The starting design was an antibody Fv modelled against a heavy metal transport/detoxification protein from Pseudomonadota.

Target sequence: MEKTYKVEGMTCGGCAQSVEKAIKGIAPAATVKVDLENKQVTVTGVEDDTLVAQAVEGAGFDYEGLVSP

Starting design: VH: QITLKESGPTLVKPTQTLTLTCSFSGFSPNILILKDGWIRQPPGKALEWLALIYHNDQKAHTTSLKTRLTISKDTSKNQVVLTMTNMDPVDTATYYCARKVLERSPSGRGVYIWGQGTTVTVSS VL: ELVLTQPPSVSAAPGQKVTISCSGSSSDFASLRVSWYQQLPGTAPKLLIYDNNKRASGIPDRFSGSKSGTSATLGITGLQTGDEADYYCGTRDSSTRLMVFGGGTELTVL

Predicted structure:
């Protein structure tokens, strides 16, 4: 199941890599797509939204919730 | 459920170091802790974020005060500590701690819970 | 560094409506999400509005938020004397990773 989250504070490609690395650090099998223009992160392979929140916040950004399932 | 309380001196002299402690009490099994921070508000003036500490121990500080601020946590005591060096009368303010939490639910989003604040006066 | 500008004060009679504006100093403001806080005298700030226009839990629908381009607005209808407070807009400053607050607006209910 693919889920999209709103994540504030990502301003560059390095930020996208940091978020992806953090999410894969908690869920190595996850796939991660970062949309910098819309401030969204799309994740496949993570069932617990709070793990994504933990990873995003730990990377220094703001988890702002689920946008779509 | 979760309550925050600031503690520390209410009066310090110029040049002294201020140490404030935020103590967390209460429990909620459905709450994830994301980060903790400190905010101040000089009398009659705007709120100012000073620093944040993330659950993974990463930190952020306001640029103008970065060299004067240290934020740390003591997980064994369930506390977050702010240290601010070289205090000056302009640093007189109410200091608040805050904790960003996330409810474990499909619609959960992060929210800050604030302490009641502690007033610190910097005067000779 | 991002600066949020609010009018220093607004006033209106009980039962009336008021709006409080918030404008950002940088071009990035248009893409930022704005929150609004109420601070009653002697208390910590209370979240009213997040994500530009969503009410926090327990906030009555006479509080509303909107954002258009470079400006965000808090609206309050059916003013009550208990609404006398300072109101702050806030958003994230990407350079510091901290929230930045506006200068605050003092609401007087006459």
């Amino acid at each position: 199941m693919e889920k999209t989250y709103k994540v504030e504070g990502m301003t560059c490609g390095g930020c996208a890599q940091s978020v992806e690395k953090a999410i894969k650090g908690i869920a190595p099998a996850a796939t991660v797509k970062v949309d910098l223009e819309n401030k969204q992160v799309t994740v496949t392979g993570v069932e617990d939204d709070t793990l994504v929140a933990q990873a995003v916040e730990g990377a220094g950004f703001d988890y702002e919730g689920l946008v779509s399932p | 459920q979760i309550t925050l309380k600031e503690s520390g001196p209410t009066l310090v002299k110029p040049t002294q170091t201020l140490t404030l402690t935020c103590s967390f009490s209460g429990f909620s099994p459905n709450i994830l802790i994301l980060k903790d921070g400190w905010i101040r508000q000089p009398p009659g003036k705007a709120l100012e974020w000073l620093a944040l500490i993330y659950h993974n121990d990463q930190k952020a500080h306001t640029t103008s005060l970065k060299t004067r601020l240290t934020i740390s946590k003591d997980t064994s005591k369930n506390q977050v500590v702010l240290t601010m060096t070289n205090m000056d009368p302009v640093d007189t303010a109410t200091y608040y701690c805050a904790r960003k939490v996330l409810e474990r639910s499909p619609s959960g989003r992060g929210v800050y819970i604030w302490g009641q604040g502690t007033t610190v006066t910097v005067s000779s | 560094e991002l600066v949020l500008t609010q009018p220093p004060s607004v006033s209106a009679a009980p039962g009336q409506k008021v709006t409080i504006s918030c404008s950002g100093s940088s071009s990035d403001f248009a893409s930022l999400r704005v929150s609004w806080y109420q601070q009653l005298p002697g208390t910590a700030p209370k979240l009213l509005i997040y994500d530009n226009n969503k009410r926090a839990s327990g906030i009555p629908d006479r509080f509303s938020g909107s954002k258009s381009g470079t400006s965000a607005t808090l609206g309050i209808t059916g003013l009550q004397t208990g609404d006398e407070a300072d109101y702050y807009c806030g958003t994230r400053d990407s350079s510091t990773r901290l929230m930045v607050f506006g200068g605050g607006t003092e609401l007087t209910v006459l």

Numbering is sequential along each chain. Binder residues are marked heavy or light, and all others are the target's.

The heavy chain lay across the target's helix at Thr50, Gln54, Glu57 and Gly58, while the light chain covered Glu8, Gly9 and Gly60. Heavy Lys35 and heavy Lys100 formed salt bridges with Glu57 and Asp62, and light Arg92 also paired with Asp62. All structures and outcomes here were predicted, not measured, so real binding may differ. Each design was compared with the reference, meaning the best design so far.

## Design 1: heavy Arg104Leu

Heavy Arg104, in CDR-H3, paired with Asp48 and both hydrogen-bonded to and rested against Thr50. With leucine there, the design ranked level with the reference. Leucine kept the Thr50 packing but lost the polar contacts, and heavy Leu102 left Thr50. Those interactions seemed dispensable.

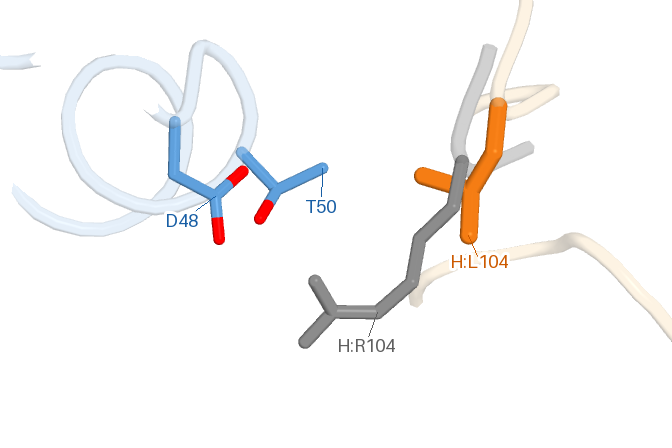
Heavy Arg104Leu, with the old side chain gray, the new one orange, and target Asp48 and Thr50 blue. Only one of the repeated predictions is pictured each time, with dashes for its possible hydrogen bonds; only those that persist from model to model count as bonds in the text.

## Design 2: heavy Pro106Arg + light Ser94Lys

Heavy Pro106 in CDR-H3 grazed Asp49 and Leu66, and light Ser94 in CDR-L3 grazed Thr11. Predicted affinity was essentially unchanged. The lysine settled against Thr11 and the arginine found no lasting partner, so neither added charge made a salt bridge.

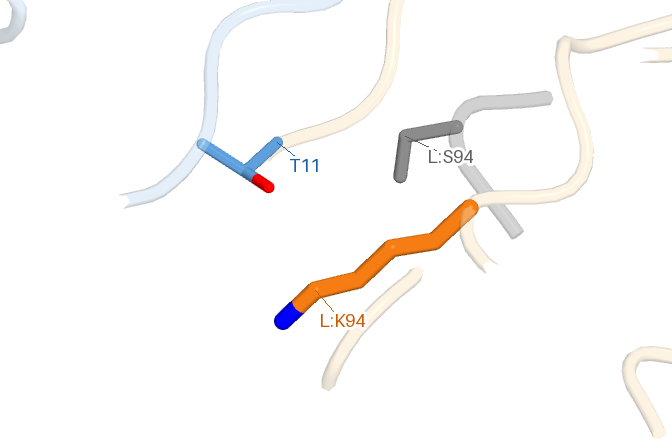
Light Ser94Lys beside target Thr11.

## Design 3: light Arg97Leu

Light Arg97, in CDR-L3, lay against the loop residue Gly60. The leucine design underperformed in silico. Leucine hardly reached Gly60, and heavy Gln58 lost its hydrogen bond to the Gly58 backbone. A bulky hydrophobe may have been a poor match for the polar backbone of this loop.

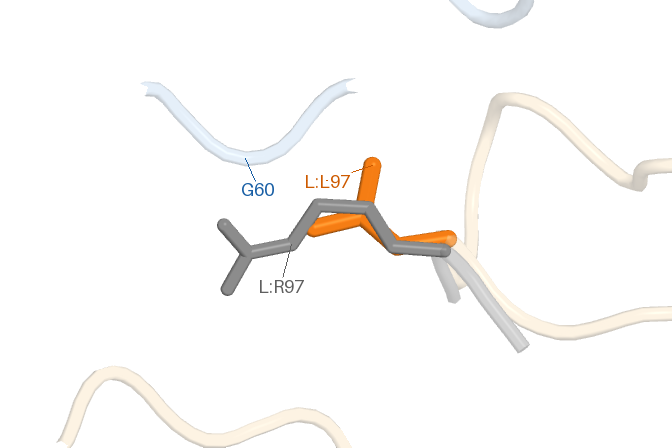
Light Arg97Leu beside target Gly60.

## Design 4: light Arg97Thr

The same arginine against Gly60 was changed to threonine. This design scored on a par with the reference, still the starting design. It gave up the same contacts as the leucine version, so those losses did not explain the difference. Perhaps a small polar side chain was easier to accommodate.

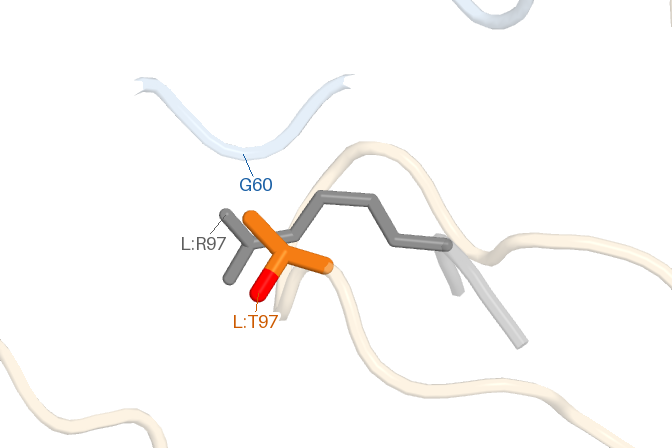
Light Arg97Thr beside target Gly60.

## Design 5: light Met99Arg

Light Met99, in CDR-L3, had no consistent contact with the target. The arginine design scored far above the reference and replaced it.

Arginine had no steady partner either, but heavy His55 gained a hydrogen bond to the Gln54 backbone and contact with Gly58, and heavy Lys100 bonded to the Tyr63 backbone. Light Arg33 lost its salt bridge to Glu8. The benefit may have been indirect, with positive charge near acidic Asp62 and Glu64 helping the interface settle.

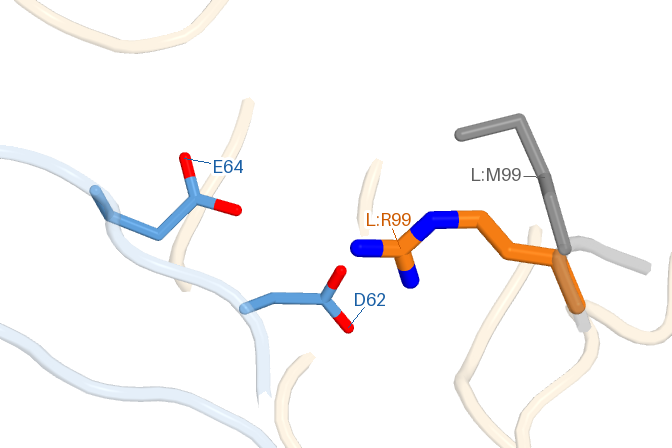
Light Met99Arg with target Asp62 and Glu64.

## Design 6: light Arg92Asp

Light Arg92, in CDR-L3, lay on Gly9, hydrogen-bonded to the Gly9 and Gly60 backbones, and paired with Asp62. Predicted affinity was far lower with aspartate. No reliable pose emerged, leaving the new contacts unknown. Aspartate cannot donate those hydrogen bonds and would probably repel Asp62.

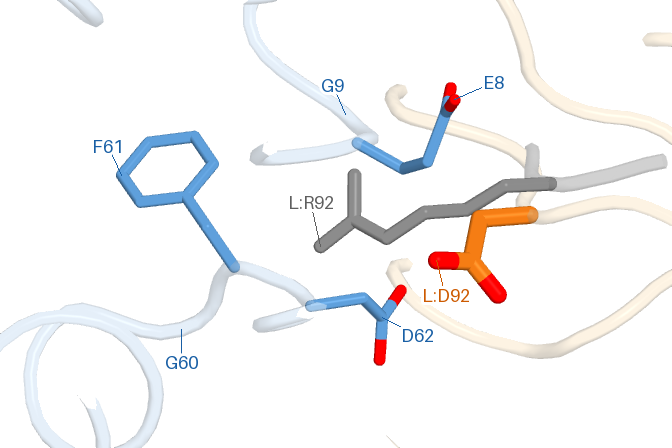
Light Arg92Asp laid onto the reference pose, with target Glu8, Gly9, Gly60, Phe61 and Asp62.

## Design 7: heavy Arg109Ile

Heavy Arg109, in CDR-H3, lay along Glu64 and formed a salt bridge with it. Isoleucine was inferior by the score. It only brushed Glu64, while heavy His55 left Gly58, heavy Leu102 left Thr50, and heavy Arg104 lost its Asp48 bridge. Removing the charge pair probably loosened the wider fit.

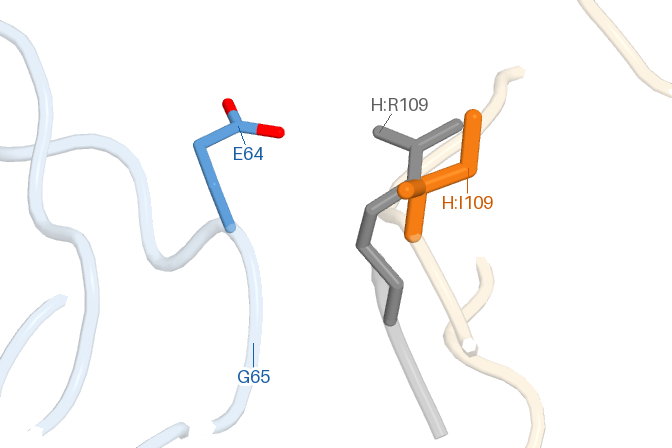
Heavy Arg109Ile with target Glu64 and Gly65.

## Design 8: heavy Arg109Leu + light Asp51Met

Heavy Arg109 paired with Glu64, while light Asp51 in CDR-L2 paired with Lys6 but sat near the like-charged Glu8. The combination ranked lower. Leucine scarcely met Glu64, and methionine lay against Lys6. Light Arg33 gained bonds to Glu8 and the Asn38 backbone, and heavy Lys100 lost its packing against Glu57. Giving up the edited residues' salt bridges was the likely cost, though neither edit was tested alone.

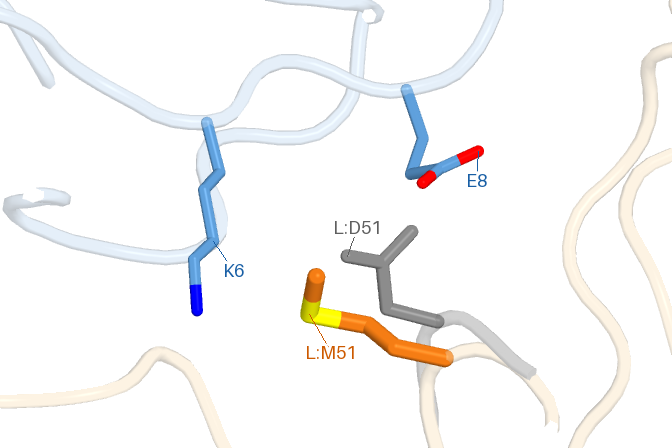
Light Asp51Met with target Lys6 and Glu8.

## Design 9: heavy Lys35Asn

Heavy Lys35, in CDR-H1, bridged Glu57 and Asp62. The asparagine design scored below the reference. Asparagine made only a hydrogen bond to Glu57, and heavy-chain contacts with Gly58, Tyr63 and Thr50 fell away. New bridges from light Arg33 to Glu8 and light Arg99 to Asp62 did not compensate, suggesting that this spot favored a long, positive side chain.

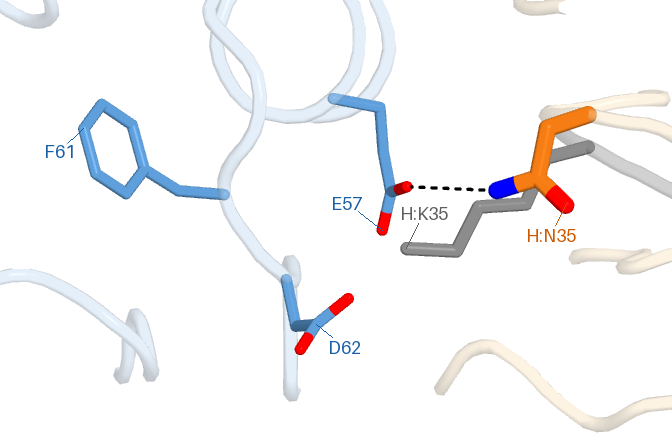
Heavy Lys35Asn with target Glu57, Phe61 and Asp62.

## Design 10: light Arg33Tyr

Light Arg33, in CDR-L1, touched Glu8 but lay close to the positive Lys6. Tyrosine left the ranking about the same. It rested against Lys6, Glu8 and Lys39, while light Arg92 gained contact with Glu8 and light Arg99 formed a salt bridge to it. Removing the like charge and adding packing was apparently not enough.

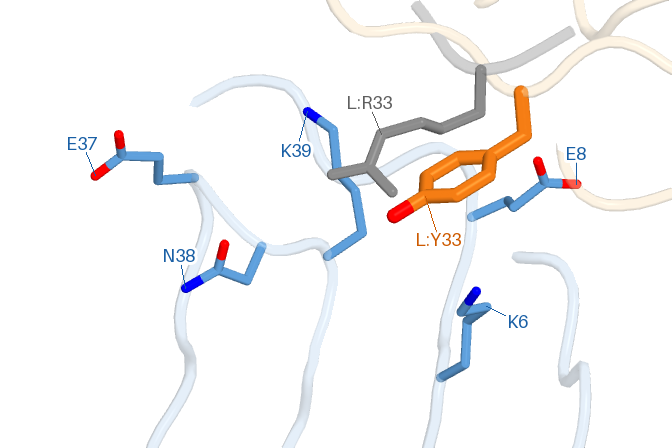
Light Arg33Tyr with target Lys6, Glu8 and Lys39.

## Design 11: heavy Glu103Ser

Heavy Glu103, in CDR-H3, had no lasting target contact. The serine design outperformed the reference in silico and took its place. Serine also stayed clear of the target, and the only new contact was heavy Lys35 packing against Glu57. The contacts explained little, but shedding a negative charge may have helped against this acidic surface.

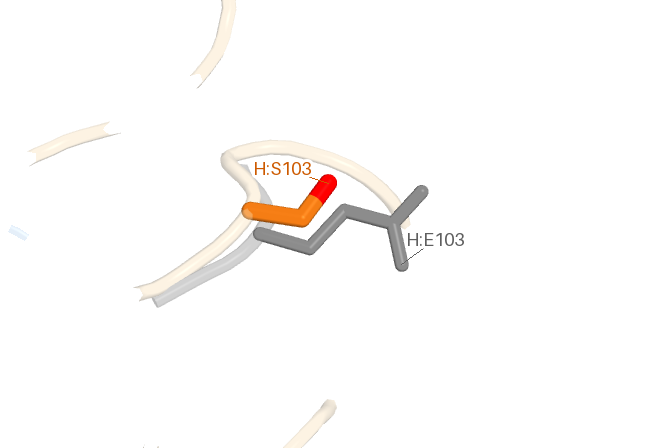
Heavy Glu103Ser, with no target residue near enough to draw.

## Design 12: heavy Gly110Ala + light Arg33Asp

Heavy Gly110, in CDR-H3, skimmed Tyr63 and Glu64. Light Arg33, still near Lys6, touched Glu8 and Lys39 and bonded to the Glu37 backbone. Together the edits ranked higher, and both entered the reference.

Alanine nestled against Tyr63 and made a backbone-to-backbone hydrogen bond with Glu64. Aspartate bridged Lys6 and Lys39, despite nearby Glu8. Light Ser31 bonded to Lys39, and light Arg92 added packing against Glu8 and Asp62. Meanwhile, light Asp51 lost its Lys6 bridge, and heavy His55 and heavy Asn56 lost packing against Gly58. Closer fit and better charge matching could each have contributed, but neither edit was isolated.

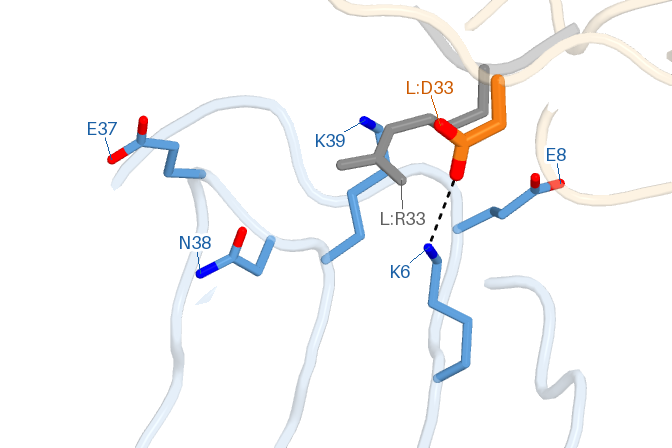
Light Arg33Asp with target Lys6, Glu8 and Lys39.

## Design 13: light Ser31Asp

Light Ser31, in CDR-L1, hydrogen-bonded to Lys39 through its own backbone. Predicted affinity held about steady with aspartate. The bond persisted and no salt bridge appeared, as might be expected where the backbone did the work.

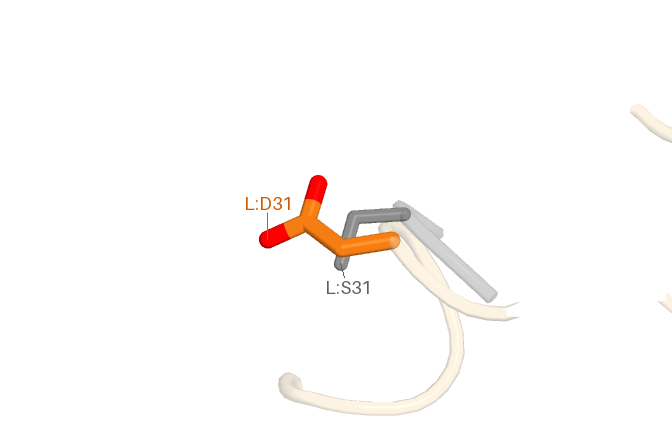
Light Ser31Asp, with no target residue close enough to show.

## Design 14: heavy His55Phe

Heavy His55, in CDR-H2, touched Gln54 and bonded to the Gln54 and Gly58 backbones. Phenylalanine was comparable by the score. Its ring lay across Gln54, Glu57 and Gly58, so broader packing may have offset the lost hydrogen bonds.

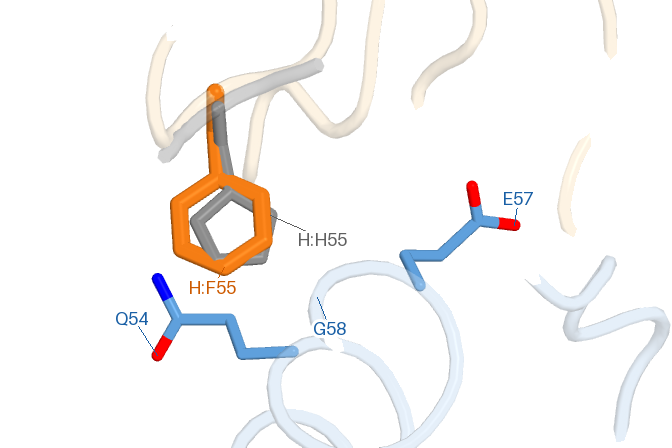
Heavy His55Phe with target Gln54, Glu57 and Gly58.

## Design 15: heavy Arg104Thr

In this reference, heavy Arg104 only rested against Thr50. The threonine design ranked about equal. It kept that contact, suggesting, as leucine had, that the position did not need a charge.

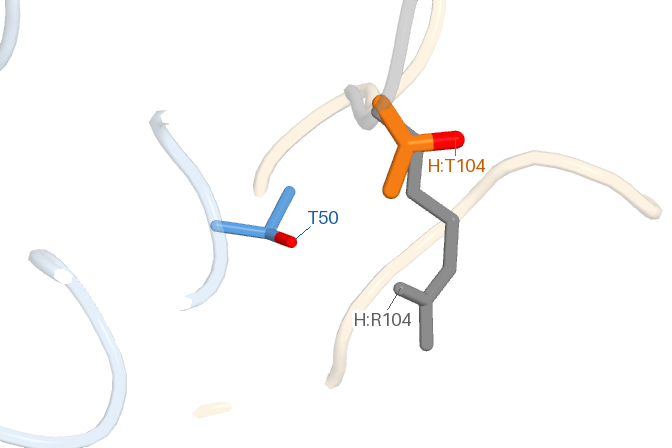
Heavy Arg104Thr beside target Thr50.

## What the predictions favored

Design 12 was the overall best and ranked far higher than the start, with a confidently predicted interface. It carried heavy Glu103Ser + heavy Gly110Ala + light Arg33Asp + light Met99Arg.

Its sequence: VH: QITLKESGPTLVKPTQTLTLTCSFSGFSPNILILKDGWIRQPPGKALEWLALIYHNDQKAHTTSLKTRLTISKDTSKNQVVLTMTNMDPVDTATYYCARKVLSRSPSGRAVYIWGQGTTVTVSS VL: ELVLTQPPSVSAAPGQKVTISCSGSSSDFASLDVSWYQQLPGTAPKLLIYDNNKRASGIPDRFSGSKSGTSATLGITGLQTGDEADYYCGTRDSSTRLRVFGGGTELTVL

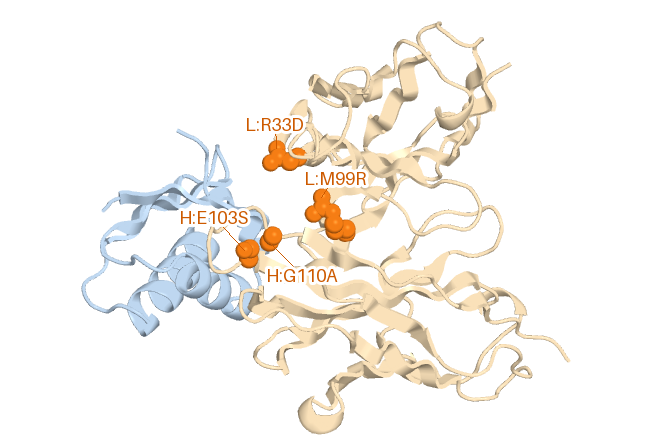
The final complex, with the target pale blue, the binder pale orange, and side chains that differ from the start as orange spheres.

The predictions favored long, basic side chains facing the target's acidic patch: light Arg92 at Asp62 and the neighboring glycine backbone, heavy Lys35 at Glu57 and Asp62, and heavy Arg109 at Glu64. Arginine was also strongly preferred over methionine at light 99, where it ended up paired with Glu8. Heavy Lys100 added salt bridges, and heavy Leu32, Leu34, Tyr54 and Leu102 supplied packing along the helix, though none of these was varied.

Charge preferences appeared to be local. Aspartate at light 33, facing Lys6 and Lys39, was favored together with a small alanine at heavy 110 against Tyr63, while neutral serine beat glutamate at heavy 103. Heavy 55, heavy 104 and light 31 tolerated the replacements tried. The predictions argued against leucine at light 97, aliphatic residues at heavy 109, a short neutral side chain at heavy 35 and, above all, an acid at light 92.